Side-chain swaps in a minibinder against a tetratricopeptide repeat protein

The target is a tetratricopeptide repeat protein from Desulfatibacillum, or possibly one domain of it.

Target sequence: MFKKFKEKFGAPKADKSMVWKESNQELVDLIKNRKAEEALDVGQKLVDFVDRKFPKDAPEKATTYNNVGMALLLNSDFSLAEECFREALAMRIRIFGEEHREVAVVYMNLAQMYKVRAQQILSKFHEKTTA

Starting binder, 74 residues: MDDEDYDFSLSGDGKTLYLIITDLDTGAEQLLQLSGNPDELEEAEAEIRSLKEDGYSSEFLEEVITALKKYYKS

The two are predicted to dock like this:
């Protein structure tokens, strides 16, 4: 009790769900502003946090992996983004079943990632050809 | 659904335009890549309206389209 000494103000902020919500909001804001490098830093810490503090198939963990996948996509880290989206997908399927809106959202993010990856390849090819 | 269930942003880098939708209940994000070319407004509107199949309300999607039109004029 006193060995925690973080005072009564620390206990509410130490609540895992509240810590997750605040950190995920920071991640979301960085993604919305295309701050990919900052989003990845926050996202990595949040992944480490949910992996330690939440059950294997928690909704918060699945959301974290989905949003980190978004940050990786914005940074053109397509292989890692795919891994994160697939982790989120697998978790959401186990939590909600295959026919659920939250599962469909991850499938849509994967589809958009593949579209972005393909268009980047084609764009870079055309730029090299004209240069 | 109403506007309080979802938030969105339009974010462009001169070559691509991303619509990013945040589910305010779950905190999860969904991406739709749009044309960065203002001359392709009709195509971008059709892509946004197709999100109704993802469960977004017509009212929310019309707000996104209104913001898109303002973005293309800026």
């Amino acid at each position: 009790m006193f060995k925690k000494f973080k005072e009564k103000f620390g206990a509410p902020k130490a609540d895992k769900s509240m810590v997750w919500k605040e950190s995920n909001q920071e991640l979301v804001d960085l993604i919305k502003n295309r701050k990919a490098e900052e989003a990845l830093d926050v996202g990595q810490k949040l992944v480490d946090f949910v992996d330690r503090k939440f059950p294997k198939d928690a909704p918060e963990k699945a959301t974290t992996y989905n949003n980190v996948g978004m940050a990786l996509l914005l940074n053109s880290d397509f292989s890692l983004a795919e891994e994160c989206f697939r982790e989120a997908l697998a978790m959401r399927i186990r939590i909600f079943g295959e026919e659920h809106r939250e599962v469909a959202v991850v499938y849509m993010n994967l589809a958009q990632m593949y579209k972005v990856r393909a268009q980047q390849i084609l764009s870079k090819f055309h730029e090299k050809t004209t240069a | 659904m109403d506007d309080e269930d979802y938030d969105f942003s339009l974010s462009g880098d001169g070559k691509t335009l991303y619509l990013i939708i945040t589910d305010l209940d779950t905190g999860a994000e969904q991406l739709l890549q749009l044309s960065g070319n203002p001359d392709e407004l009709e195509e971008a509107e059709a892509e946004i309206r197709s999100l109704k199949e993802d469960g977004y309300s017509s009212e929310f999607l019309e707000e996104v389209i209104t913001a898109l039109k303002k973005y293309y004029k800026s």

The site is almost entirely helical. The target offers nonpolar side chains (V28, I31, M70, L73, L74), asparagines (N24, N66, N67, N109) and basic residues (K32, R34, R92, R101, K115). The binder meets them mainly with three strands, the third of which hydrogen-bonds through its backbone to the asparagines.

Every structure and outcome here is computed, and none has been measured in a lab. Each mutant is built on the best design so far, the incumbent, and compared with it.

Mutant 1. Were the binder to take on L31E, the predicted result would be a large loss of binding. Binder L31, on the third strand, rests against target M70, L73 and Q112, and its backbone bonds to target N109. With glutamate, no reliable pose emerges, probably because burying a charge on this largely nonpolar patch is costly.

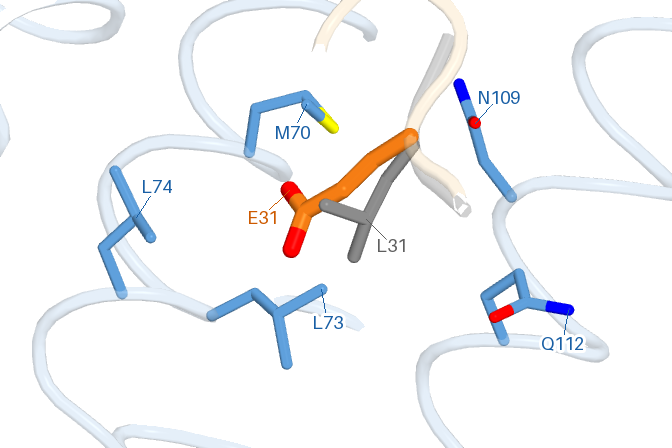
L31E is laid onto the incumbent's pose near target M70, L73 and Q112, with the old side chain gray, the new one orange and target residues blue. Each close-up shows one of several predicted models, with close polar atoms joined by dashes; the discussion ignores those that don't recur across predictions.

Mutant 2. Our model suggests that Q30E/L31A greatly hinders recognition of the target. Binder Q30 lies against target V105 in the incumbent, but the mutant cannot be placed with confidence. Alanine removes most of the neighboring leucine's packing surface, a plausible cause, although the new charge at position 30 may contribute.

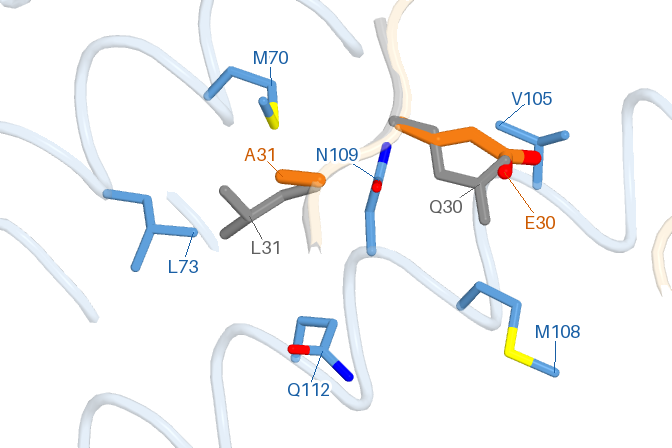
Q30E/L31A is overlaid on the incumbent's pose beside target M70, L73 and V105.

Mutant 3. The modelled interaction between the target and the Y6H/Y18F/E29R mutant suffers badly. In the incumbent, first-strand Y6 hydrogen-bonds to target R101, and second-strand Y18 touches target R34, L74 and V116. Third-strand E29 lies on target V28, I31 and M70, with backbone bonds to target N66, N67 and N109. The mutant has no dependable pose. Arginine may be too long and too positive near target K32, but the three swaps cannot be separated.

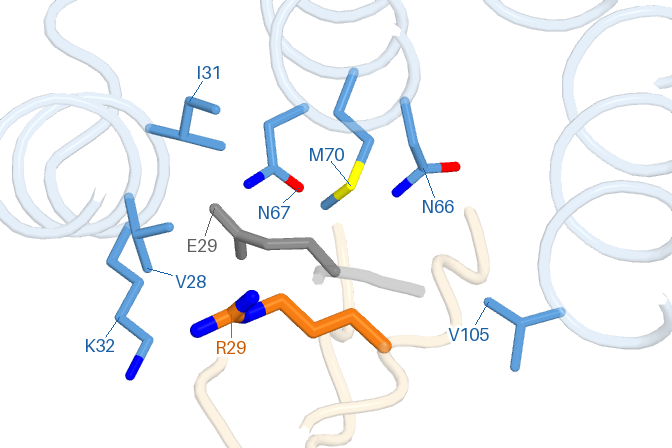
E29R is shown with target V28, I31, K32 and M70.

Mutant 4. The Q33S mutant's predicted binding outperforms the incumbent's. On the third strand, glutamine touches target V116 and hydrogen-bonds to target Q119. Serine gives these up, keeps the backbone bond to target Q112, and adds a side-chain bond to it and a backbone bond to target K115. A shorter side chain may let the strand settle closer, outweighing the contacts that binder S11 and D13 lose with target R34. Q33S is carried forward.

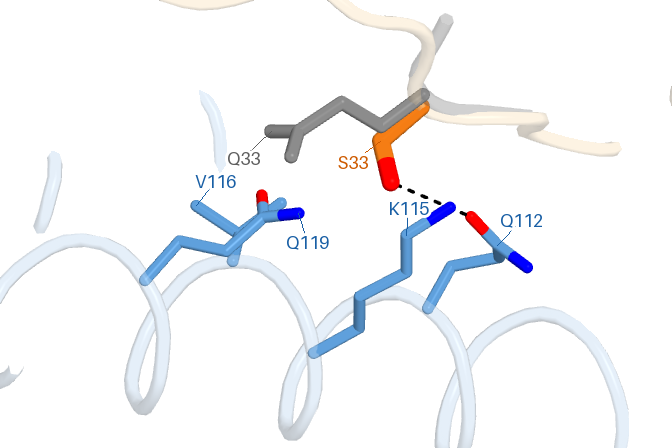
Q33S is shown with target Q112, K115, V116 and Q119.

Mutant 5. Swap in K15S/I20V and the design is expected to end up a much weaker binder. Binder K15, in a loop, hydrogen-bonds to target S123 and forms a salt bridge with target E127, whereas serine holds no lasting contact. Second-strand I20 only grazes target I31 and L74, and valine rests on target M70 instead. Binder Y18 also leaves target V116. The lost lysine contacts may explain the drop, though neither swap is tested alone.

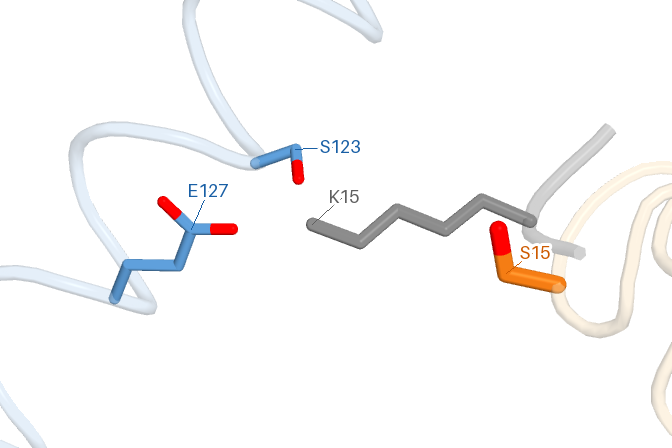
K15S is shown with target S123 and E127.

Mutant 6. For S9T/L31K, predicted affinity is sharply down. First-strand S9 touches target K32 in the incumbent, but the mutant finds no convincing pose. Lysine, like glutamate earlier, brings a charge to the leucine's place on target M70 and L73, making it the likelier cause.

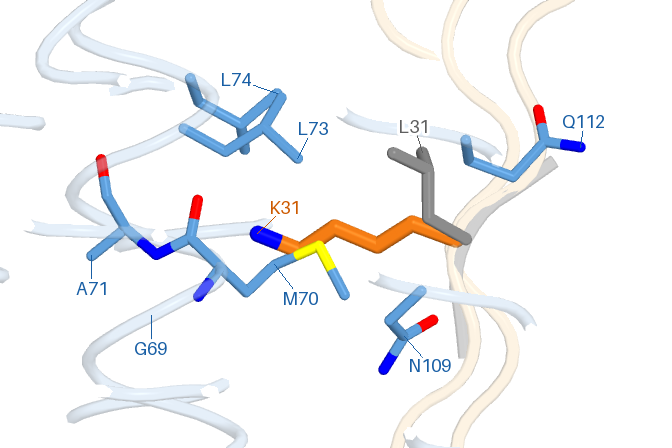
L31K is overlaid on the incumbent's pose among target M70, L73 and Q112.

Mutant 7. Were the binder to adopt T22Y, a large loss of binding would be expected. Second-strand T22 sits against target V28, and with tyrosine the placement of the binder becomes uncertain. A space that suits a small branched side chain may have no room for a ring.

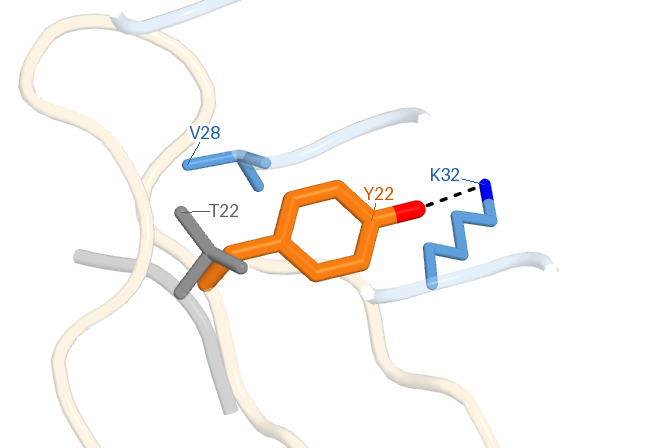
T22Y is shown with target V28 and K32.

Mutant 8. Our model suggests that T26R/G27M/Q30V severely impairs recognition. In the incumbent, loop residue T26 skims target W20, T63 and E102, the G27 backbone bonds to target N24 and N67, and binder Q30 touches target V105 and M108. No reliable complex emerges. Giving the glycine a side chain could block the third strand's close approach, though the other swaps may share the blame.

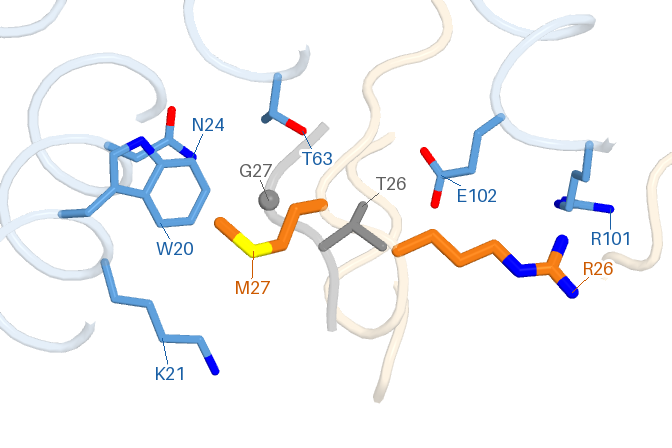
T26R and G27M are overlaid on the incumbent's pose near target W20, N24, T63 and E102.

Mutant 9. The computed interaction between the target and the S9N mutant suffers. Asparagine touches target K32 just as serine does, while binder T22 loses contact with target V28. The local contacts do not explain the decline.

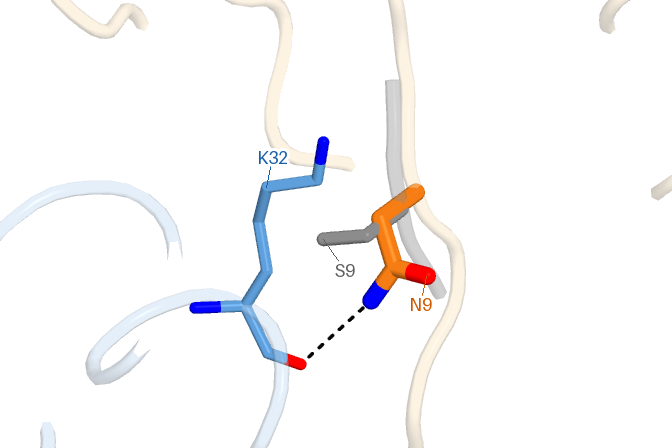
S9N is shown with target K32.

Mutant 10. The Y18W mutant's predicted binding surpasses the incumbent's. Tyrosine touches target R34, L74 and V116, whereas tryptophan settles on target L73 and L74. Binder I20 and E29 gain contact with target M70, although binder L31 leaves target L73 and binder S33 loses its side-chain bond. The larger ring probably covers the nonpolar patch better. Y18W joins Q33S in the incumbent.

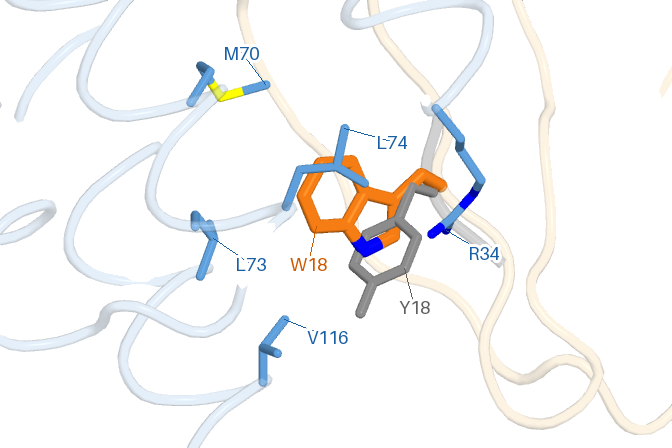
Y18W is shown with target R34, L73, L74 and V116.

Mutant 11. Swap in S33V and the design ends up a weaker binder in the prediction. Valine keeps the backbone bonds to target Q112 and K115 and adds packing against target Q112 and V116. Elsewhere, binder G27 loses its bond to target N24, and binder T22 and E29 part from target V28 and I31, respectively. A gain at one end of the strand may be paid for at the other.

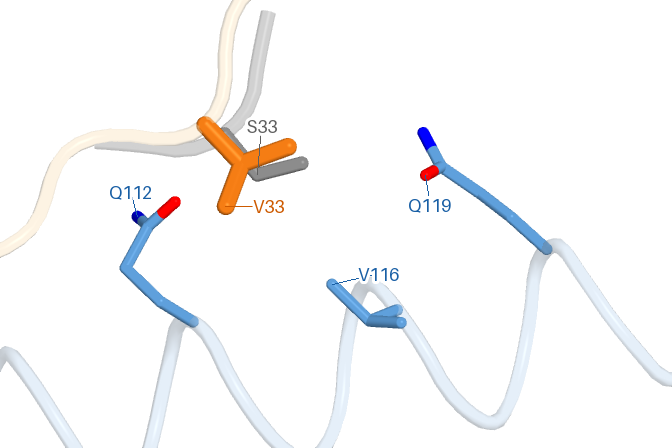
S33V is shown with target Q112, V116 and Q119.

Mutant 12. For E29D/Q30I, computed affinity falls steeply. Aspartate still touches target V28 and M70 but loses target I31 and the backbone bond to target N67. Isoleucine keeps target M108 and loses target V105. The shorter acid may cover the nonpolar surface less well, but its effect is not isolated.

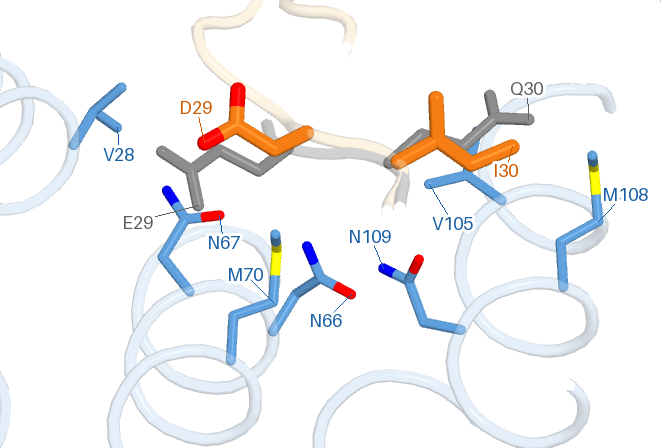
E29D/Q30I is shown with target V28, N67, M70, V105 and M108.

Mutant 13. Were the binder to take on G12E/L31Y, the predicted result would be far weaker binding. First-strand G12 only brushes target R34, while binder L31 sits against target M70 and Q112. The mutant has no trustworthy pose. Tyrosine may be too bulky for the leucine's place, with the added glutamate a possible contributor.

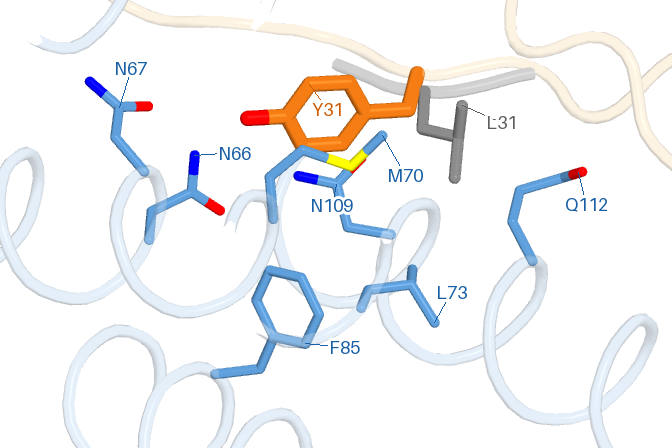
L31Y is shown with target M70, L73, F85 and Q112.

Mutant 14. Our model suggests that E29Y strongly hinders recognition. Tyrosine touches target V28, N67 and M70, but of this position's backbone bonds only the one to target N109 survives. Binder G27 also loses its bonds to target N24 and N67. The ring appears to pry the strand off the asparagines.

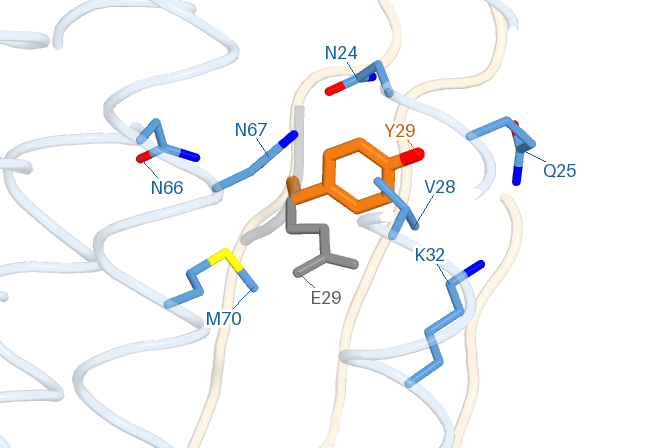
E29Y is shown with target N24, V28, N66, N67 and M70.

Mutant 15. The predicted interaction between the target and the G12Q/E29L mutant benefits. Leucine fits against target V28, I31, N67 and M70 and preserves the glutamate's backbone bonds. Binder Q12 gains a backbone bond to target R34, with which binder D13 regains a salt bridge. An uncharged side chain of similar size plausibly suits position 29, but either swap could be responsible. Both are carried forward.

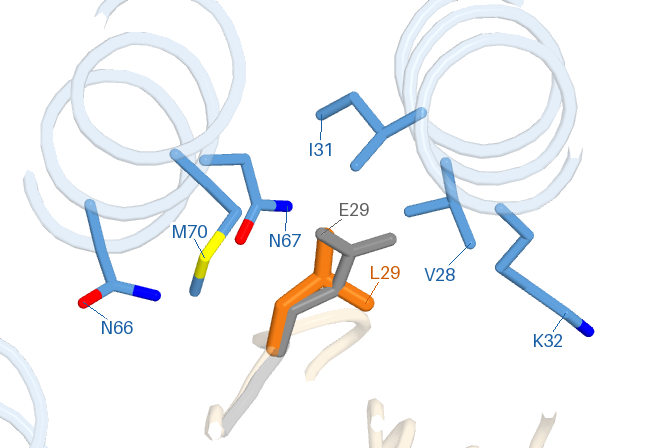
E29L is shown with target V28, I31, N67 and M70.

Mutant 16. The Q30R mutant's modelled binding roughly parallels the incumbent's. The side chain trades contact with target V105 for target M108, apparently an even exchange. The incumbent keeps its glutamine.

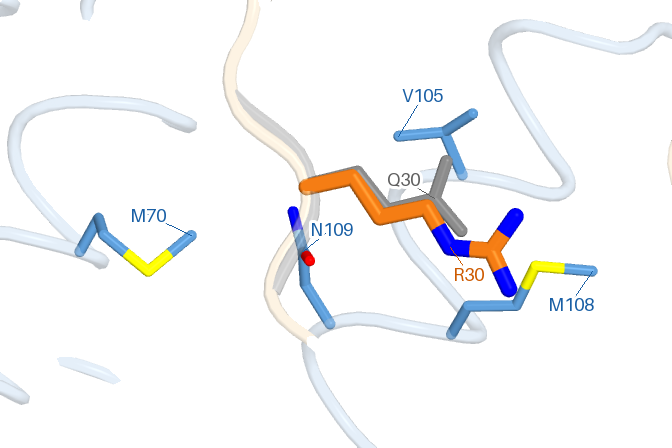
Q30R is shown with target V105 and M108.

Mutant 17. Swap in Q12G/A28T/S33V and the design is predicted to end up a stronger binder. Third-strand A28 makes only glancing contact, whereas threonine hydrogen-bonds to target T63 and R92. Valine again adds packing against target Q112 and V116, and the restored glycine gives up the backbone bond to target R34. Since S33V alone does worse in an earlier incumbent, the new hydroxyl is a plausible but unproven source of the gain. All three swaps are kept.

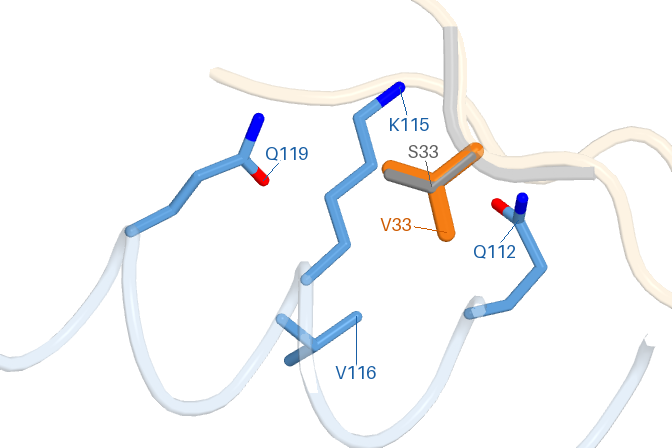
S33V is shown with target Q112, K115 and V116.

Mutant 18. For L29F, expected affinity drops a long way. Phenylalanine retains the leucine's contacts and also reaches target K32. Meanwhile binder W18 loses target M70, binder I20 shifts from target K32 to M70, and binder Q30 loses target V105. The ring may crowd its neighbors, so an added contact need not mean a better fit.

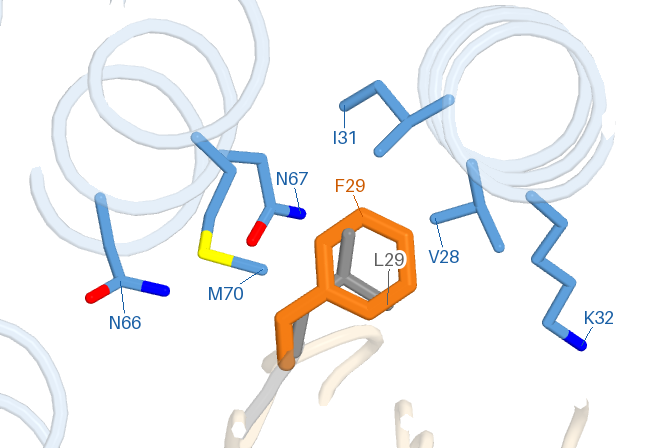
L29F is shown with target V28, I31, K32 and M70.

The best design is mutant 17, which differs from the start by Y18W/A28T/E29L/Q33V. It is predicted to bind far better than the starting binder, through a confidently modelled interface.

Final sequence: MDDEDYDFSLSGDGKTLWLIITDLDTGTLQLLVLSGNPDELEEAEAEIRSLKEDGYSSEFLEEVITALKKYYKS

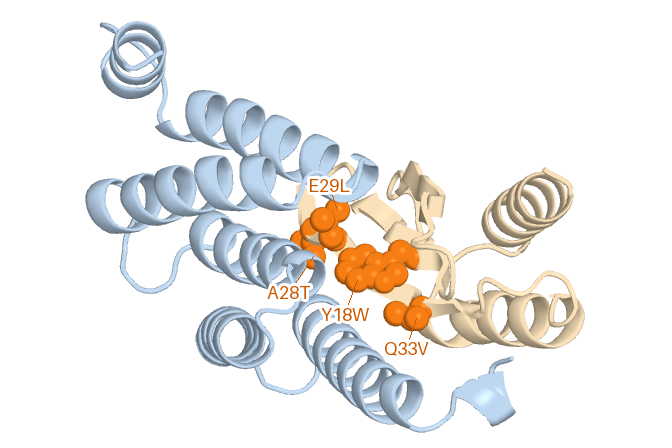
The whole final complex is shown with the target pale blue, the binder pale orange and the side chains that differ from the start as orange spheres.

The predictions favor a binder whose third strand lies close to the target, with the backbone of positions 27, 29, 31 and 33 bonded to target N24, N66, N67, N109, Q112 and K115. Along that strand, the preferred design has glycine at 27, a hydrogen-bonding threonine at 28, and leucines at 29 and 31 on the nonpolar surface around target M70, though the choices of glycine, threonine and leucine 29 rest largely on combined swaps. Binder position 33 appears to prefer a compact residue, with serine helping alone and valine kept only alongside other changes. Position 30 accepts glutamine or arginine.

On the second strand, the predictions favor tryptophan at 18, over target L73 and L74, and a small residue such as threonine at 22. They disfavor asparagine at binder position 9 and the paired loss of binder K15 and I20. Above all, they argue against a charge or a marked change of size at 31, and against aromatic rings at 22 or 29.